Engineer: The target is an oleoyl-ACP hydrolase from Eubacteriales, possibly one domain of it, and the starting design is a 79-residue minibinder.

Target: MIYCNNYKIGLEDIGIKNEATNKALLAIMEDVAGLHSASVGYGVLDIETKKRVWILLDWKMKVIKRPKYNDDIKAETWSRKVERLYAYRDFQLKDKEGNIIAIGTSRWILIDTDRKRPMKLTADIADLYESETDKSVFPEQIEDIKCENYLFKKDYYIQRRDIDINEHMHNLNYLDMAYEILPEDVYKNKVFDNIRIVYKKEILYGEKVVCYYEEQGNKHIITAKSKDKINAIIELS

Starting design: LSEEIKEDMRAYLRFLANDPDEFGDFNFDDAFEDFIDFFSDVSGDDDTFDFDDLGMTPEQLRELLSDPSNFEDLLDFFR

Modelled complex:
Amino acid sequence: MIYCNNYKIGLEDIGIKNEATNKALLAIMEDVAGLHSASVGYGVLDIETKKRVWILLDWKMKVIKRPKYNDDIKAETWSRKVERLYAYRDFQLKDKEGNIIAIGTSRWILIDTDRKRPMKLTADIADLYESETDKSVFPEQIEDIKCENYLFKKDYYIQRRDIDINEHMHNLNYLDMAYEILPEDVYKNKVFDNIRIVYKKEILYGEKVVCYYEEQGNKHIITAKSKDKINAIIELS
Amino acid sequence: LSEEIKEDMRAYLRFLANDPDEFGDFNFDDAFEDFIDFFSDVSGDDDTFDFDDLGMTPEQLRELLSDPSNFEDLLDFFR
């Protein structure tokens, strides 16, 4: 089942040019995914009764043609496959003519909130989403991000704006953190159409976070660590 | 064990090892029983956990599972 919703690019969605930011595009994808899960009884308002919550593990997004202020966007999302513990969700953003302007994929696990650990995705859950197994926006296998040798490290101070109602750093604010770590010349001069975010451990308000910056060819990799554990890896290219 | 079950057990252990504070209330004193229960869920009705596959006793596994710092090391048993 392909779930759709319409969006308009507003003033808060654009950056230094009349072009949507990567955070704005991921926010549209996150929202339409949440709407799809709500439509099958597994949305945010269902957590208390279902005792189950979806946790995002990673994103991959590619921007093909950045939308501009006041553009109308059709966001499409679907379950691509459900494989034991993992649910894979794909995205297409389209302009008003139906041209694909961005694609994304994401990986999720379902947490049993009573047992506080991952649960197997049974057929009764998987069937609700009616997976589109022939629709993969990234046809090739997605490789792990390899971290080798960092160029520098920098402390990141958690801001009050970074924290959501659960007192954890909101998933999309990891991208803001990554942009704060970029070297000045990279931040000013690069536009990144390819985004990968891997979430490993939540960041809490008041935690000391150290970000490690690395370049591998055209890839810019930011690794956030707290208490010697990796919280997230962000790859921009 | 099948590669699929091994992958599930790795995901389980990684989740718990990387996130001992995320759930706040996970009781590592009960981690052994939860491990066996999770294994039963992912392996299906006809499989039982075989300690010979790990090369350790139930008591050794129970002790390792009582401390989440050991969970990354346990991943090697599911390779």

How does the binder sit?

Analyst: All the structures and binding effects here are computed, not measured. On binder helix 1, Glu4 and Asp8 form salt bridges with target Arg84, while Tyr12 and Phe15 rest against target Arg117. In the following loop, Phe23 meets target Ile111 and Lys116, and Asp19 and Glu22 lie near the target's similarly charged Glu202. Helix 2 brings Phe38 against target Leu85 and Arg117, and pairs aspartates with target Arg115 and Arg117.

Engineer: Does Ala11Thr + Tyr12Phe gain or lose affinity compared with the start?

Analyst: It loses a great deal of predicted affinity. Originally, binder Ala11 grazes target Leu85 and Tyr86, and binder Tyr12 leans on target Arg117. The variant has no reliable pose, so contacts cannot explain the loss, and this trial cannot separate the swaps. The start remains the working design.

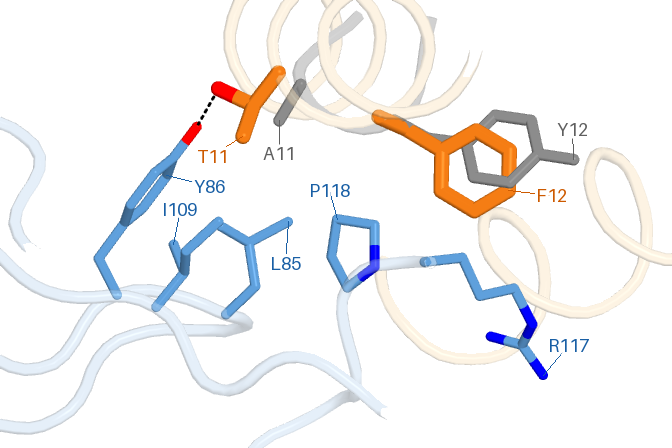
Ala11Thr + Tyr12Phe near target Leu85, Tyr86 and Arg117, with old side chains gray, new ones orange and target residues blue. These views use one predicted model apiece and draw its polar contacts as dashes; the discussion ignores those that don't recur across predictions.

Engineer: Does Asp25Gly, in the loop, leave affinity intact?

Analyst: Predicted affinity actually increases. Binder Asp25 only brushes target Lys116, whereas Gly25 makes a backbone hydrogen bond to it, as does binder Phe23 now. Binder Leu16 and Phe26 also settle against target Arg117, which loses its salt bridge to binder Asp41. Glycine's backbone freedom may let the loop fit more closely. The swap joins the working design.

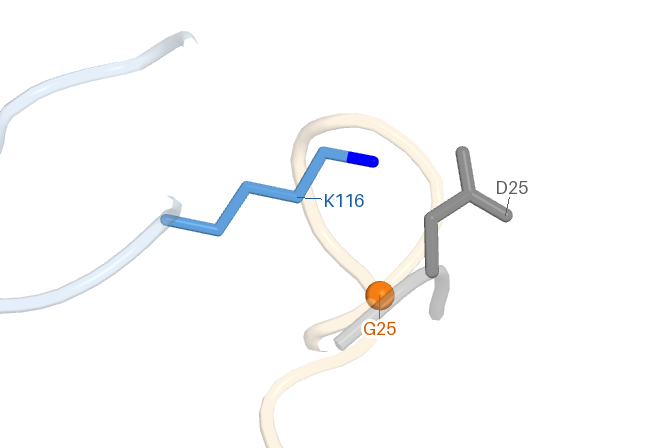
Asp25Gly beside target Lys116.

Engineer: What would you expect from Glu22Met + Phe38His?

Analyst: Expect much weaker binding. In the binder loop, Met22 trades proximity to target Glu202 for packing against target Leu57, Tyr199 and Lys200. On helix 2, His38 meets target Arg84 and Lys120, whereas phenylalanine covered Leu85 and Arg117. The pose moves, and binder Glu4 loses its salt bridge. Either swap could be responsible, and neither is kept.

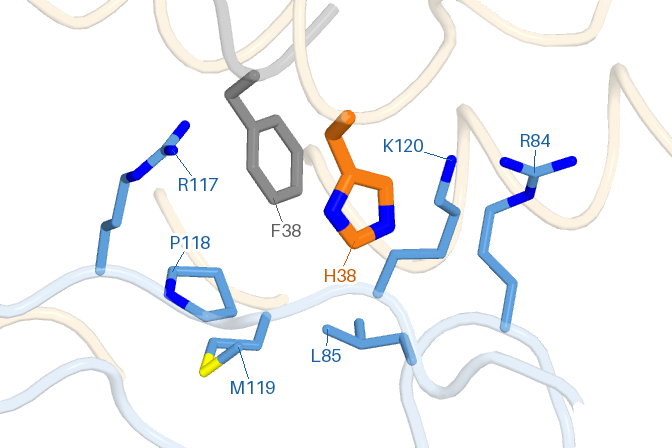
Phe38His among target Arg84, Leu85, Arg117 and Lys120.

Engineer: Does Tyr12Phe alone gain or lose against the working design?

Analyst: It loses heavily in predicted affinity and is dropped. Binder Tyr12 lies against target Arg117, but Phe12 sits on target Leu85 and Pro118 in a shifted pose, and binder Phe15 comes away from target Ile111 and Arg117. Only a hydroxyl is removed, so that group seems important, though no hydrogen bond partner is evident. This swap may also account for the first trial's loss.

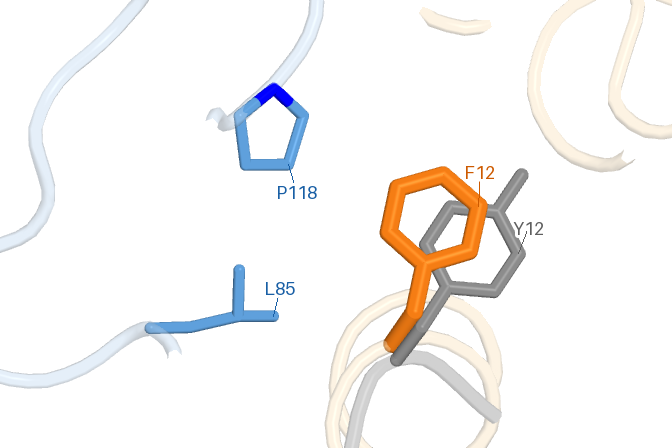
Tyr12Phe near target Leu85 and Pro118, with the old binder laid onto the new pose.

Engineer: Is affinity preserved with Pro20Met?

Analyst: No, modelled affinity drops, so proline stays. This loop position goes from skimming target Glu202 to skimming target Lys116. Elsewhere, binder Glu4 loses its salt bridge to target Arg84, Leu16 its packing against target Arg117, and Asn18 its hydrogen bond to the backbone of target Lys200. Proline's rigidity may help position the neighboring helix.

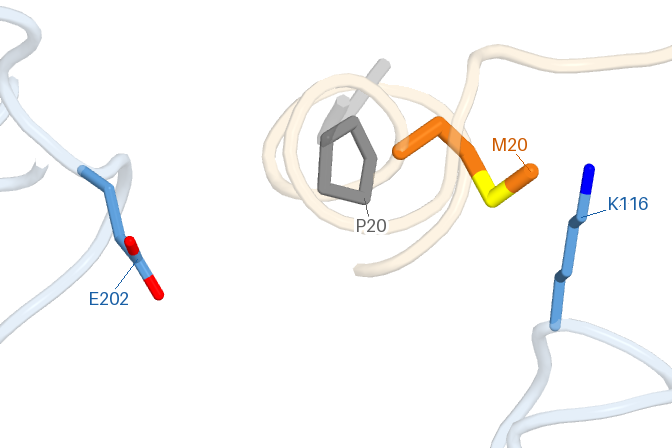
Pro20Met with target Lys116 and Glu202.

Engineer: What should happen with Glu22Ala?

Analyst: Expect stronger binding, probably. Binder Glu22 holds a negative charge near target Glu202, while the small, neutral Ala22 just grazes target Lys116. Reduced repulsion is a plausible reason, although the picture is mixed: binder Asp21 moves away from that glutamate as Asp19 approaches it, and binder Asn18 loses contact with target Lys201. The working design now carries Glu22Ala + Asp25Gly.

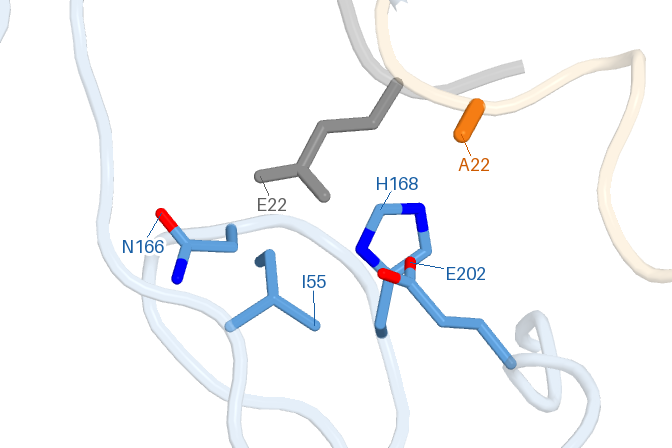
Glu22Ala with target Ile55, Asn166, His168 and Glu202.

Engineer: Does Asp45Asn gain or lose affinity?

Analyst: Neither; predicted affinity is about the same. This binder loop position has no stable contact with the target before or after, so its charge appears to matter little. Asp45 stays.

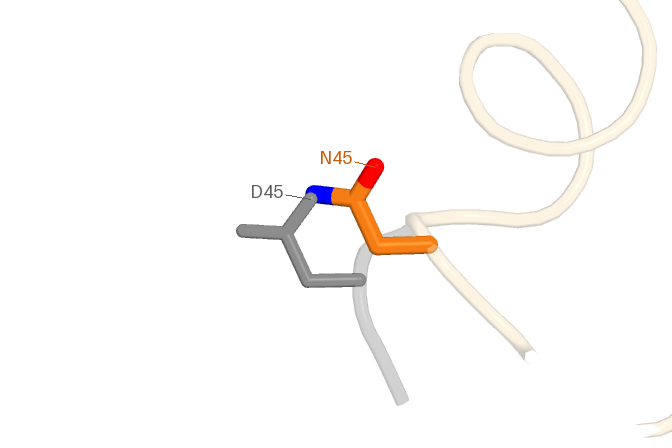
Asp45Asn, with no target residue close enough to draw.

Engineer: Does Phe23Tyr leave affinity intact?

Analyst: Yes, computed affinity is roughly intact. Both rings, in the binder loop, lie against target Val53, Ile111, Thr113 and Lys116. Tyrosine also reaches target Ile55, but the backbone hydrogen bonds from binder positions 23 and 25 to target Lys116 disappear. Gain and loss may cancel, and the working design keeps Phe23.

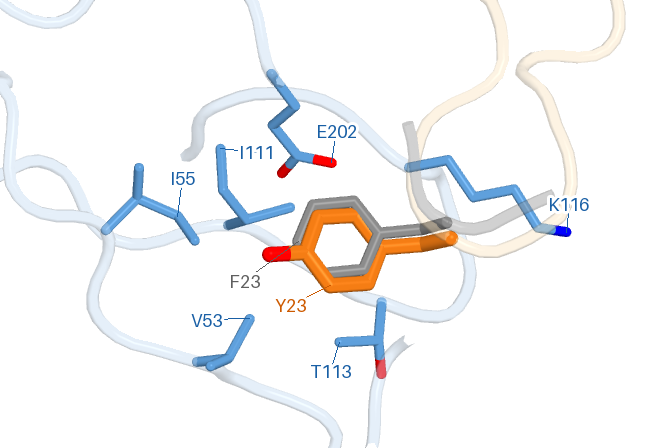
Phe23Tyr among target Val53, Ile55, Ile111, Thr113 and Lys116.

Engineer: What would you expect if Asp19Leu were applied?

Analyst: Expect weaker binding, likely. Binder Asp19 sits near target Glu202, and Leu19 instead rests against target Lys116. The pose changes, however, and binder Glu4 and Asp8 lose their packing against target Arg84, along with Glu4's salt bridge. Any relief of repulsion in the loop seems outweighed by the disturbance to helix 1, so the swap is dropped.

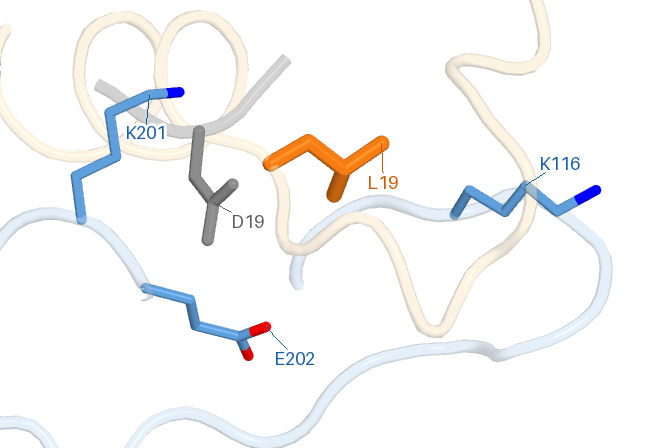
Asp19Leu near target Lys116, Lys201 and Glu202.

Engineer: Does Glu4Asp + Ala11Thr gain or lose?

Analyst: It gains predicted affinity, and both helix 1 swaps enter the working design. The shorter Asp4 keeps the salt bridge to target Arg84 without Glu4's closeness to target Glu83. Where alanine hardly reached the surface, Thr11 fits against target Leu85, Tyr86 and Ile109 and hydrogen bonds to that tyrosine, a setting that plausibly suits its methyl and hydroxyl. Target Arg84 also gains a salt bridge to binder Glu7, while losing a backbone hydrogen bond from binder Val42. Neither swap can be credited alone.

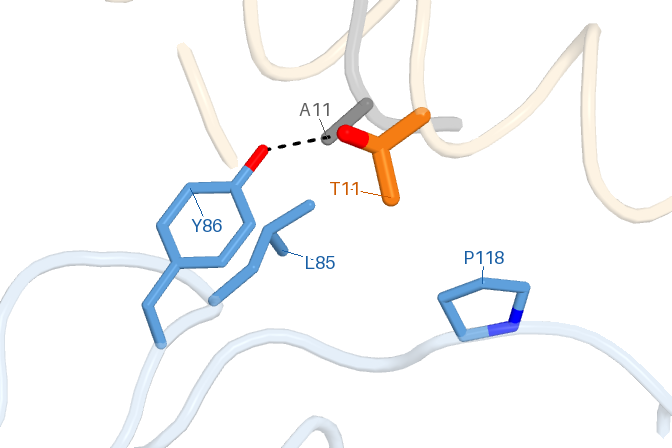
Ala11Thr beside target Leu85, Tyr86 and Pro118.

Engineer: Is affinity unchanged by Tyr12Phe + Gly24Ser?

Analyst: No, predicted affinity falls sharply, and neither swap is kept. Binder Phe12 stays against target Arg117 this time, while Ser24 loses glycine's faint contact with target Lys116. Binder Leu16 leaves target Arg117, and binder Phe23 leaves target Val53. Tyr12Phe was costly by itself earlier, but this pair does not show how the loss divides.

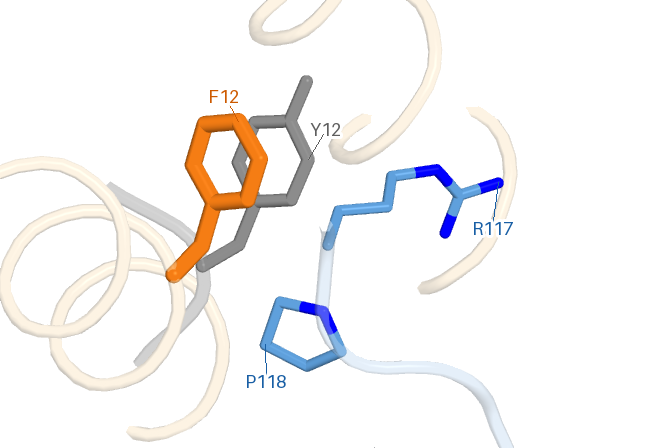
Tyr12Phe beside target Arg117 and Pro118.

Engineer: What would you expect from Phe23Tyr on the current working design?

Analyst: Expect weaker binding this time, so Phe23 stays. Binder Tyr23 holds target Val53 and Ile111 but gives up Thr113 and Lys116, and binder Leu16 slips off target Arg117. The swap was neutral before Glu4Asp + Ala11Thr, which suggests that room for the hydroxyl depends on how the rest of the binder sits.

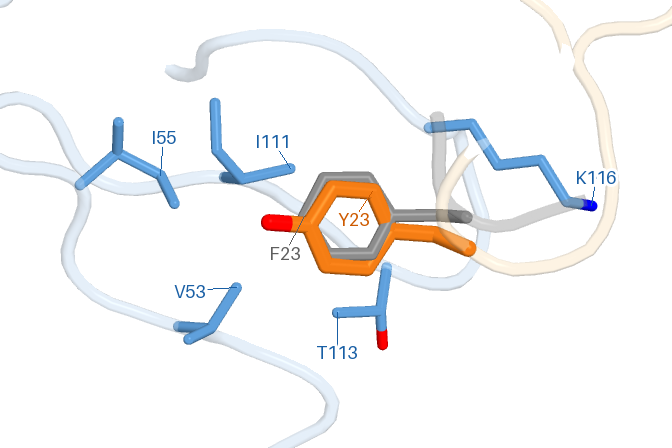
Phe23Tyr with target Val53, Ile111, Thr113 and Lys116.

Engineer: Does Glu7Lys gain or lose affinity?

Analyst: It loses a lot in the prediction and is discarded. On helix 1, binder Glu7 forms a salt bridge with target Arg84 and lies against target Tyr86. Lys7 keeps the packing but loses the bridge and brings a positive charge near target Arg107. Binder Asp4 loses its salt bridge too. This basic patch probably needs acidic partners.

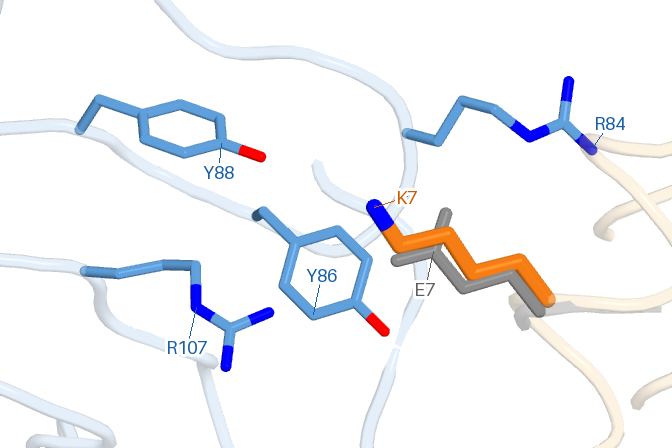
Glu7Lys among target Arg84, Tyr86, Tyr88 and Arg107.

Engineer: Does Asp21Gly + Phe23Tyr leave affinity intact?

Analyst: No, modelled affinity drops, and the working design is unchanged. Binder Asp21 has no lasting target contact, and Gly21 only skims target His168. Binder Tyr23 keeps target Val53 and adds Ile55, but leaves Ile111, Thr113 and Lys116. Binder Leu16 and Phe26 both come off target Arg117. Tyrosine alone already hurts this design, so the glycine's effect is unclear.

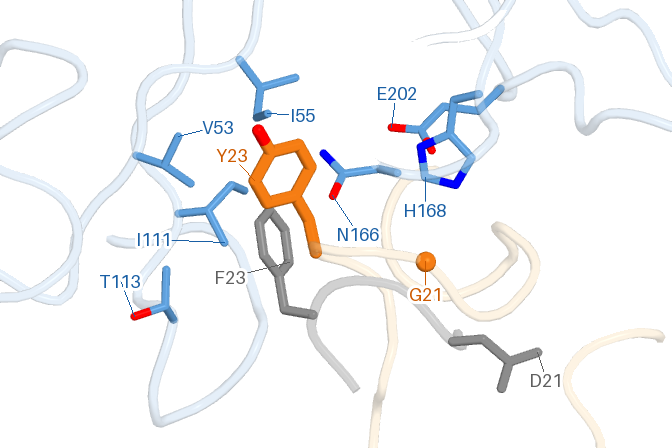
Asp21Gly + Phe23Tyr near target Val53, Ile55, Ile111 and His168.

Engineer: What would you expect from Gly24Ser alone?

Analyst: Expect far weaker binding, so Gly24 stays. Its light touch on target Lys116 vanishes, and binder Leu16 and Phe23 again lose target Arg117 and Val53, respectively. These changes match those of Tyr12Phe + Gly24Ser, so serine suffices to produce them. The loop may need a backbone shape that glycine adopts more easily.

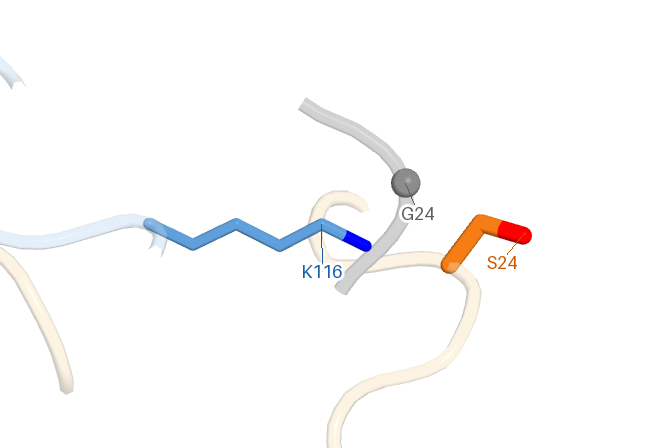
Gly24Ser beside target Lys116.

Engineer: Which design is best overall?

Analyst: The one carrying Glu4Asp + Ala11Thr + Glu22Ala + Asp25Gly. It is predicted to bind far better than the start, with a confidently modelled interface.

Final design: LSEDIKEDMRTYLRFLANDPDAFGGFNFDDAFEDFIDFFSDVSGDDDTFDFDDLGMTPEQLRELLSDPSNFEDLLDFFR

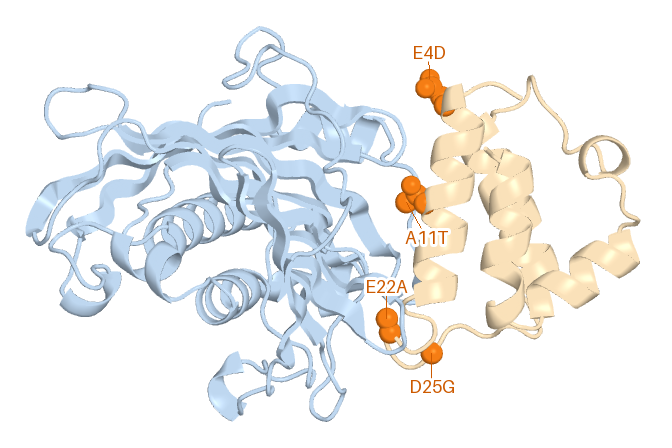
The whole final complex, with the target pale blue, the binder pale orange and side chains that differ from the start as orange spheres.

Engineer: What does this target want from a binder?

Analyst: The predictions favor acidic side chains at binder positions 4, 7 and 8 around target Arg84, with Thr11 against target Tyr86. They favor surrounding target Arg117 with binder Tyr12, Phe15, Leu16, Phe26 and Phe38, plus Asp34 for a salt bridge. In the binder loop, they prefer Pro20, a small neutral residue at 22, Phe23 on target Val53 and Ile111, and glycines at 24 and 25 beside target Lys116.

They disfavor lysine at binder position 7, removing Tyr12's hydroxyl, methionine at 20, serine at 24 and the pair Glu22Met + Phe38His, while tyrosine at 23 is neutral at best. Removing negative charge near target Glu202 can help, but the variants that put a large hydrophobic residue there shift the pose and are predicted to bind more weakly.